# Mutations at the interface of a nanobody and a putative acetyltransferase

The target was a putative acetyltransferase, or possibly one domain of it, from the TACK group of archaea. The modelled site spanned loops, helices and strands, and mixed acidic side chains with aromatic residues and arginines. The binder was a 125-residue nanobody. All structures and binding outcomes described here were computed rather than measured.

Target sequence: MEISIRQIYGCTECVEIARELKEWFTDRGIERLSADVRAYETYGAYLDGKLVGFVVVKLDGRLAEILWMAVRRGYQGRGIGTALLGFVERAAKSRGCSLILVKTSGDPEYEPYIRTRRFYERRGFVKALAIDEYPEWREPMALYVKCI

Starting nanobody: EVQLVESGGGLVQAGGSLRLFCAASGFTFSDAIMAWLRQAPGKRREWVAYILSDGSSNYADSVRDRFTISRDNAKNTVSLQMNSLKPEDTAIYFCAAYVEIPGSKGGPGGRYKHWGQGTQVTVSS

Here is the predicted structure of the unmutated complex.
Amino acid sequence: MEISIRQIYGCTECVEIARELKEWFTDRGIERLSADVRAYETYGAYLDGKLVGFVVVKLDGRLAEILWMAVRRGYQGRGIGTALLGFVERAAKSRGCSLILVKTSGDPEYEPYIRTRRFYERRGFVKALAIDEYPEWREPMALYVKCI
Amino acid sequence: EVQLVESGGGLVQAGGSLRLFCAASGFTFSDAIMAWLRQAPGKRREWVAYILSDGSSNYADSVRDRFTISRDNAKNTVSLQMNSLKPEDTAIYFCAAYVEIPGSKGGPGGRYKHWGQGTQVTVSS
Repeated sequence: MEISIRQIYGCTECVEIARELKEWFTDRGIERLSADVRAYETYGAYLDGKLVGFVVVKLDGRLAEILWMAVRRGYQGRGIGTALLGFVERAAKSRGCSLILVKTSGDPEYEPYIRTRRFYERRGFVKALAIDEYPEWREPMALYVKCI
Repeated sequence: EVQLVESGGGLVQAGGSLRLFCAASGFTFSDAIMAWLRQAPGKRREWVAYILSDGSSNYADSVRDRFTISRDNAKNTVSLQMNSLKPEDTAIYFCAAYVEIPGSKGGPGGRYKHWGQGTQVTVSS
């Protein structure tokens, strides 16, 4: 498996990947992703020159927040998300961060959101907070945290 | 007003078939993700199947190859064809809709979840 990860500025292809993943991304989410790839650090995972995954990270003092992470349809389950997460952990640690966090849906009944939470849980994240109706989303939210 | 009305439930012998229907109104149906969930007596409600706006679908392992979800965007209906029914399929079946929230600030979620009153399916041995 020959995954290379590098920084991307203004990643329009990241937005195209998200448009293919409608079970996770709303139209509003895609609009916010489009702004965030220009405002925050974005790292892309490449296989044979093709962008197959990305992560957008906000660094804030000792905290690294994963704002967005996605793997292109057809490439999931191949360790790409794990590689992106490992890269973020190393980069955040080198910048003096002690914590990685991510907000994700807390809906217990929708399988794509169940799959997302399982991904983070299997990689050492713990659910630090749950809100039944998160004001910004008007749906359940779970905050996942990993000490680094 | 969002309304989801399930129909087609009833009593059926093991090995038999039923088709459930859900009529939807009060939102842009073609943009919504539609789903079926079920709740057996004394159990937690669990997902059964979902179908995206483009027709792509997925199923719980316990029903894969026996159940088929489909949608008719012209009639604002979603259906669940249930074949080879087993007593463990006995449950109240709920139609659900995941509708993008207009004017939300956005985020990885950002959908309202709506569901109907449910329709009873009873599979006898």

Residues were numbered sequentially along each chain, without an antibody scheme, and all mutations were in the binder. Its long third loop, CDR3, supplied most of the starting interface, supported by CDR1, CDR2 and the framework. Each design was built on and compared with the current lead, initially the starting nanobody, and only improvements were carried forward.

## CDR3 and the target's loops

The first design, P108Y+G110A+K113R, changed CDR3. P108 had rested against target W137, the G110 backbone had hydrogen-bonded to target E139, and K113 had formed salt bridges with target D107 and E109. Scored against the target, the variant showed a predicted loss in affinity. The tyrosine lay against target F25 and W68, the alanine made only glancing contact, and the arginine paired with D107 alone. Lost polar contacts may have outweighed the new packing, although no single mutation could be blamed.

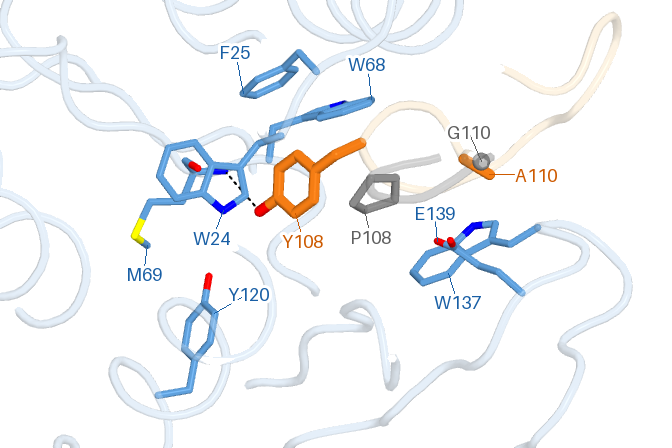
P108Y and G110A near target F25, W68, W137 and E139, with old side chains in gray, new ones in orange and target residues in blue. The close-ups each come from a single predicted structure, whose polar contacts are dashed; the text goes by what most predictions agree on, which may be fewer bonds.

S104Q lengthened a CDR3 serine that had only grazed target R28 and E136. In terms of predicted binding, it was neither a gain nor a loss. The glutamine hydrogen-bonded to the target backbone at E136 and W137 and leaned on W137, while its own backbone bonded to R28. The cost of ordering and desolvating a flexible side chain may have offset these contacts.

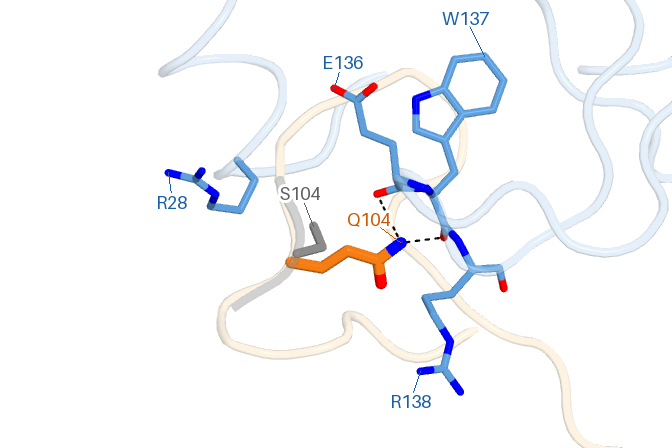
S104Q beside target R28, E136, W137 and R138.

Y98I replaced a CDR3 tyrosine that lay against target Y110. The mutation was likely a setback. Isoleucine still reached Y110, but binder I33 left that residue for target E23, suggesting that the aromatic ring had better supported the packing around Y110.

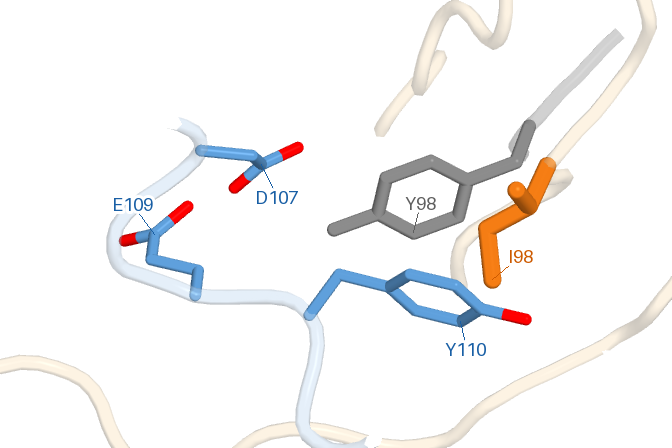
Y98I with target D107, E109 and Y110.

K113Y put a tyrosine in place of the lysine paired with target D107 and E109. This variant was computed to lose affinity. The tyrosine touched D107 and hydrogen-bonded to E109, but a neutral side chain was probably a poor substitute for a positive charge beside these carboxylates.

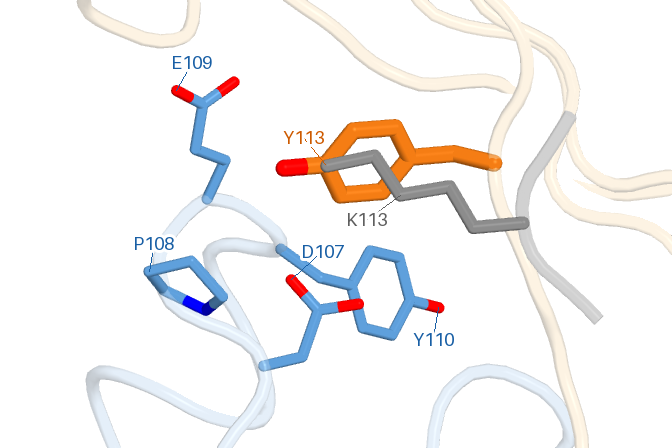
K113Y beside the target loop from D107 to Y110.

## CDR2, CDR1 and the body of CDR3

L52K introduced a charge into CDR2, where leucine had rested on target E23. For modelled binding, it was a large step backward from the current lead. No reliable complex was predicted, so contacts could not explain the result. A nearby glutamate was evidently not enough to make lysine suitable.

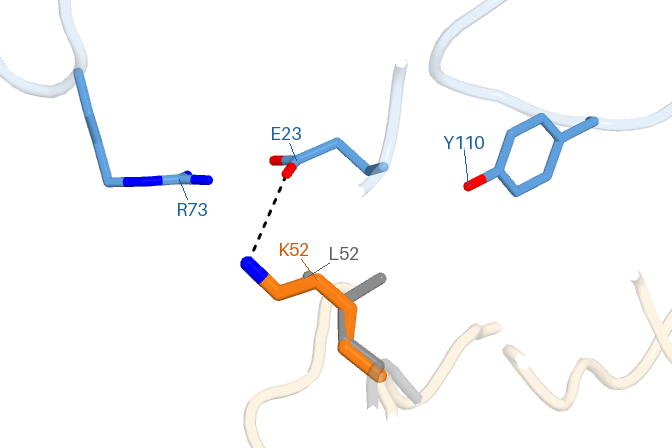
L52K with target E23, R73 and Y110.

V99I enlarged a CDR3 valine that had no consistent contact with the target. The change was likely neutral. Isoleucine also stayed clear of the target, which probably explained its lack of effect.

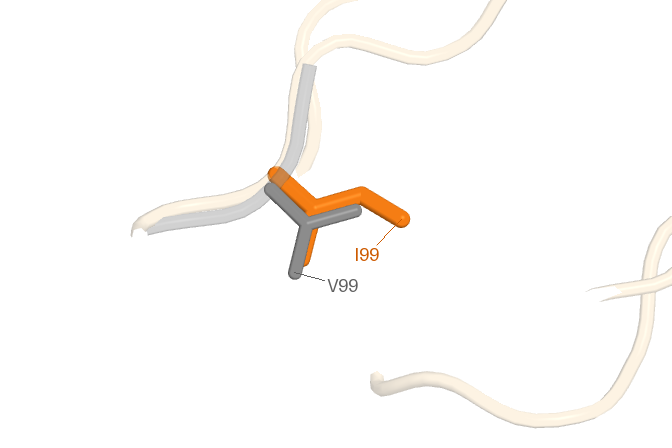
V99I, with no target residue close enough to be drawn.

I33S+G107Y+P108I combined CDR1 and CDR3 mutations. I33 had lain against target Y110 and P108 against target W137, while G107 had skimmed target T26, G29, R32, W68 and W137. The variant showed a large predicted loss in affinity and could not be placed reliably. Lost hydrophobic packing, crowding at the glycine and an altered loop shape were all plausible causes, but could not be separated.

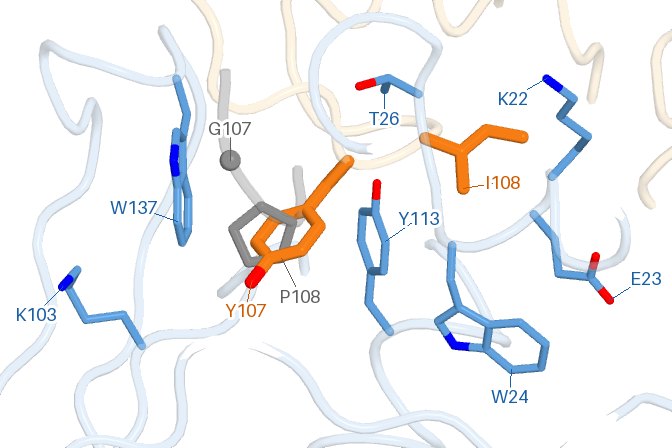
P108I and G107Y laid onto the earlier design's pose, near target W24, T26, Y113 and W137.

## CDR3 at target R138 and the acidic loop

I101V shortened the CDR3 isoleucine that sat against target R138. In terms of predicted binding, it was level with the current lead. Valine scarcely reached R138, suggesting that the isoleucine's packing had contributed little.

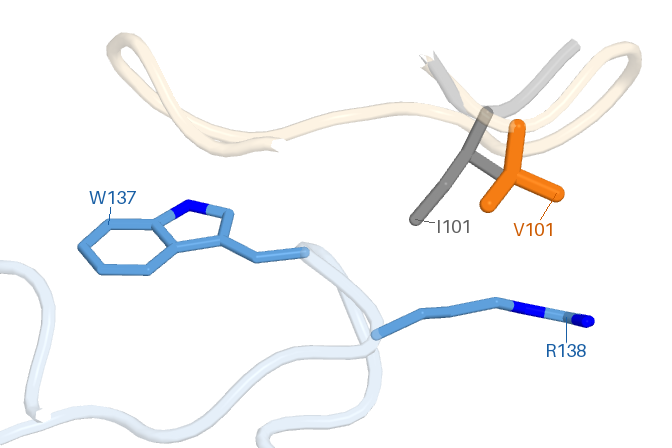
I101V beside target W137 and R138.

I101P placed a proline at the same position against target R138. It was likely an improvement, and this design became the current lead. Proline kept the R138 contact, while binder Y98 gained a hydrogen bond to target D107 and binder I33 reached target E23. Binder E100 exchanged its contacts with the like-charged target D27 for a hydrogen bond to target T26. Because proline restricts the backbone, the benefit may have come from a better-positioned loop.

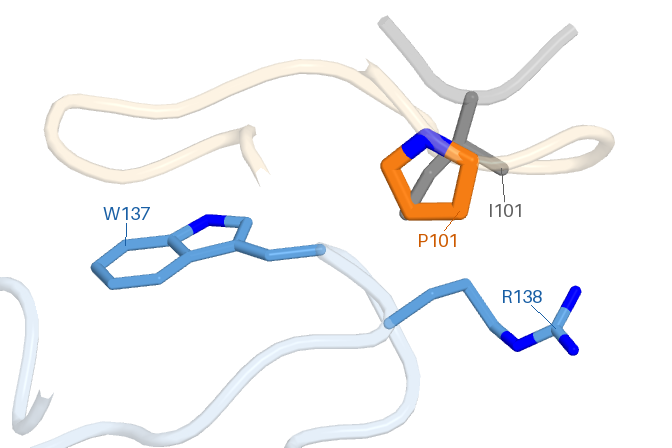
I101P beside target W137 and R138.

K113R, now made alone, kept the positive charge facing target D107 and E109. Scored against the target, it gave a predicted loss in affinity. The salt bridges survived, but binder Y98 lost its hydrogen bond to D107. Together with K113Y, this suggested that the site favored lysine's shape as well as its charge.

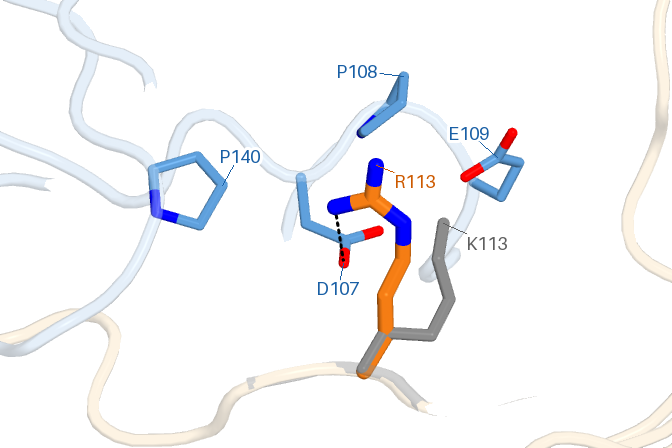
K113R with target D107, P108, E109 and P140.

G109Y+R111F+K113W brought aromatic rings into CDR3. The G109 backbone had hydrogen-bonded to target Y113; R111 had touched target T26 and bonded to target K22 and E139; and K113 had paired with target D107 and E109. For computed binding, the design fell far behind the current lead. No dependable pose emerged to explain why, although replacing K113 had already been unfavorable on its own.

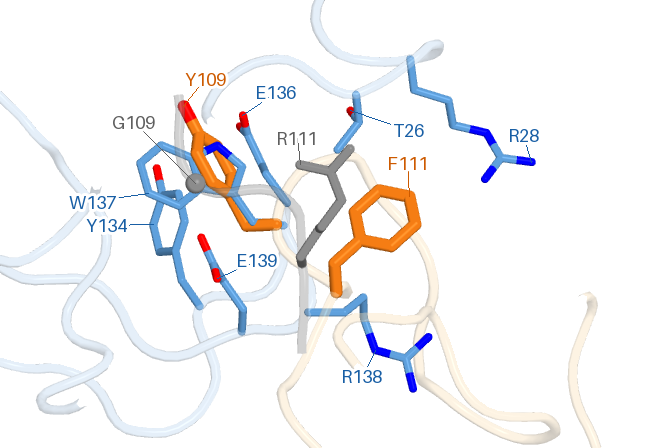
R111F and G109Y laid onto the earlier design's pose, near target T26, W137, R138 and E139.

## Packing around target Y110 and W24

I33V+S57A+P101I shortened I33, which touched target E23 and Y110, changed a CDR2 serine with no stable target contact, and reverted the proline beside target R138. The combination was likely a setback. Valine retained only Y110, and binder Y98 lost its bond to target D107, although I101 kept R138 and made a backbone hydrogen bond to target R28. Given the earlier effect of I101P alone, the reversion probably contributed.

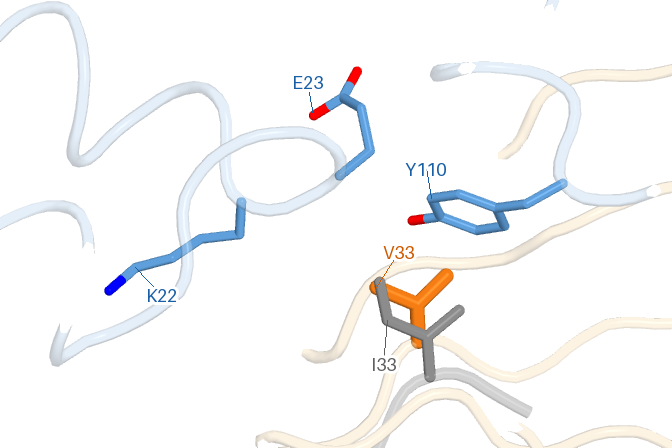
I33V with target K22, E23 and Y110.

V99I+G103D+R111F altered CDR3. V99 had made no lasting contact, G103 had brushed target R138, and R111 had engaged target K22, T26 and E139. The variant showed a predicted gain in affinity and became the current lead. D103 formed a salt bridge with R138, while F111 settled among target W24, F25, T26 and Y113, and I99 remained out of contact. Charge pairing and aromatic packing were both plausible sources of the gain, but neither was isolated. The gain came despite the loss of binder Y98's bond to target D107.

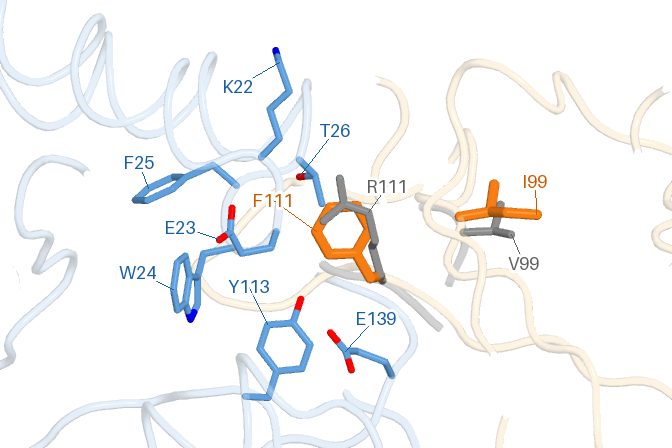
R111F and V99I, with target W24, F25, T26, Y113 and E139.

I33Y enlarged the CDR1 residue resting on target Y110. In terms of predicted binding, it was a large step backward. The pose shifted, leaving the tyrosine only loosely near target K22, F25 and T26. Binder Y98 lost Y110, and binder E100 lost its bonds to the target backbone at D27 and R28. The ring was probably too bulky for the original arrangement.

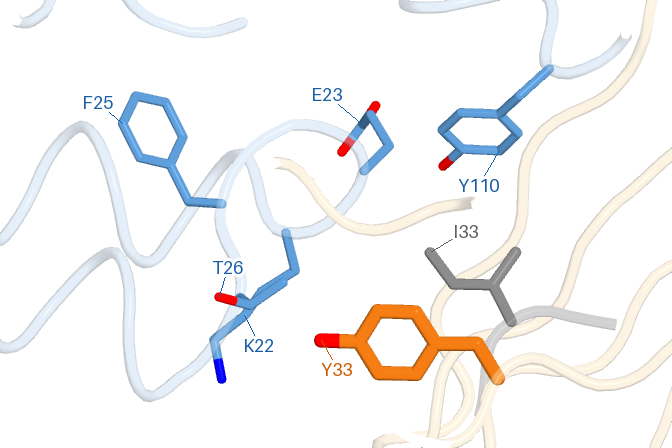
I33Y with target K22, F25, T26 and Y110.

I33F placed a ring without the hydroxyl at the same contact with target Y110. It was likely a severe setback, and no trustworthy pose was obtained. The similar outcomes for tyrosine and phenylalanine pointed to size or shape as the difficulty.

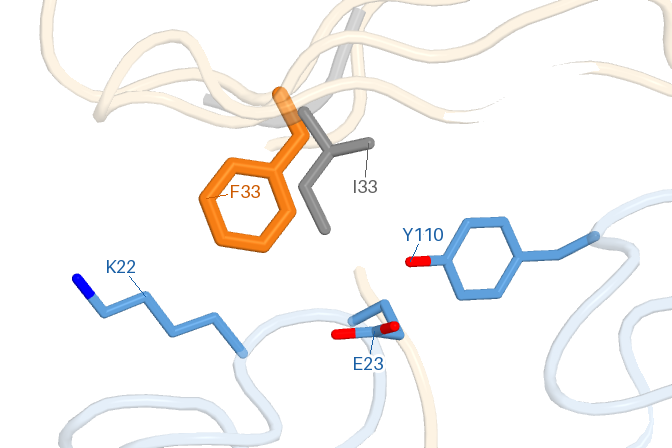
I33F with target K22, E23 and Y110.

## CDR3 near target E133 and T26

Y112K replaced a CDR3 tyrosine lying against target R138 and E139. Scored against the target, it gave a computed gain in affinity and became the current lead. Lysine formed a salt bridge with target E133, hydrogen-bonded to the R138 backbone and stayed against E139. These interactions apparently outweighed any repulsion from the nearby R138 side chain.

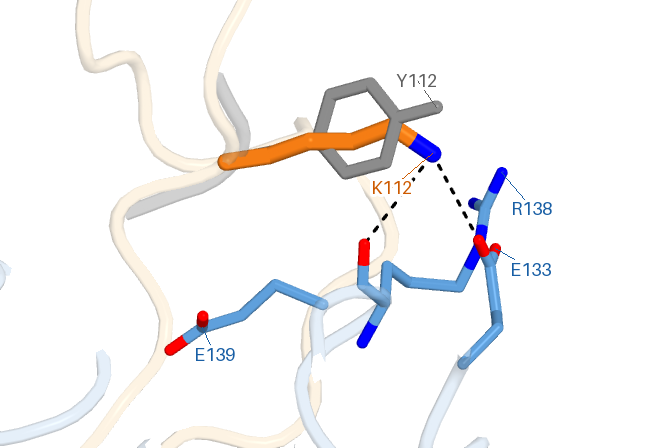
Y112K with target E133, R138 and E139.

E100G+G109A+F111G changed the glutamate bonded to target T26, D27 and R28, a glycine lightly touching residues including target Y113 and W137, and the phenylalanine beside target W24 and F25. For predicted binding, this was far worse than the current lead, and the complex could not be modelled with confidence. Lost side-chain contacts and added loop flexibility were reasonable explanations, although the individual effects remained unresolved.

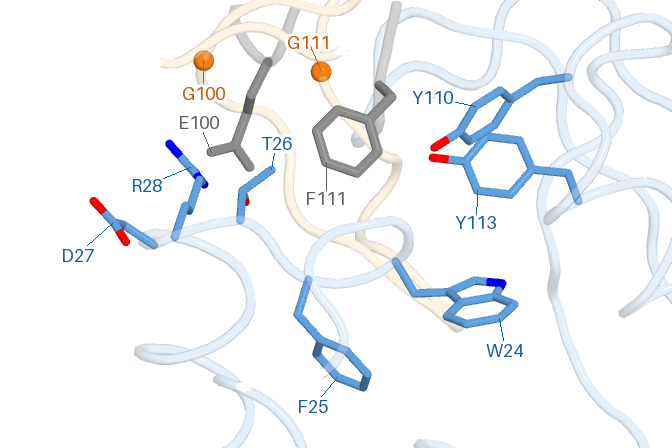
F111G and E100G with target W24, F25, T26, D27, R28 and Y113.

## The interface as a whole

The best design carried V99I+I101P+G103D+R111F+Y112K. Its predicted binding was far better than that of the starting nanobody, and its interface was modelled with confidence.

Final nanobody: EVQLVESGGGLVQAGGSLRLFCAASGFTFSDAIMAWLRQAPGKRREWVAYILSDGSSNYADSVRDRFTISRDNAKNTVSLQMNSLKPEDTAIYFCAAYIEPPDSKGGPGGFKKHWGQGTQVTVSS

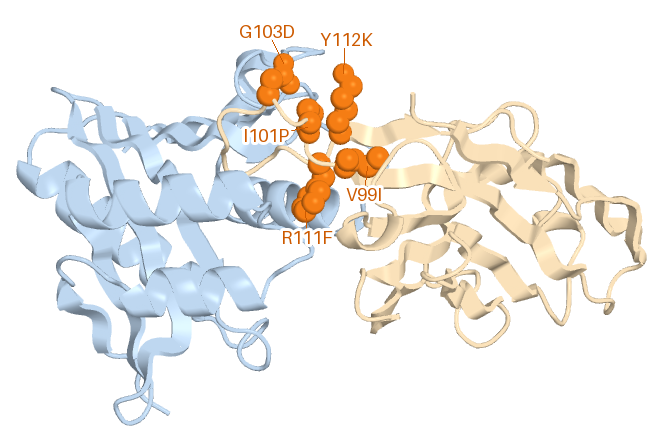
The final complex, with the target in pale blue, the binder in pale orange and side chains that differ from the start as orange spheres.

The predictions favored a binder that complemented the target's charges at specific places: K113 at target D107 and E109, K112 at target E133, and D103 at target R138. They also favored proline at binder position 101, probably for loop shape, and a design with F111 against target W24, F25 and Y113, although F111 and D103 succeeded only in combination with each other and V99I. Binder E100 supplied hydrogen bonds from target T26 to R28, and binder P108 rested on target W68 and W137.

Elsewhere, the preferred binder kept aromatic Y98 and aliphatic I33 against target Y110, with L52 against target E23. Its framework residues L37, R45 and W47 and its CDR2 residue Y50 covered target E109, E111 and P112, but were never varied.

The predictions argued against aromatic rings at binder position 33, lysine at 52, isoleucine at 98, and tyrosine or arginine at 113. They also disfavored combinations that put bulky residues at positions 107 to 109 or stripped the side chains from 100 and 111.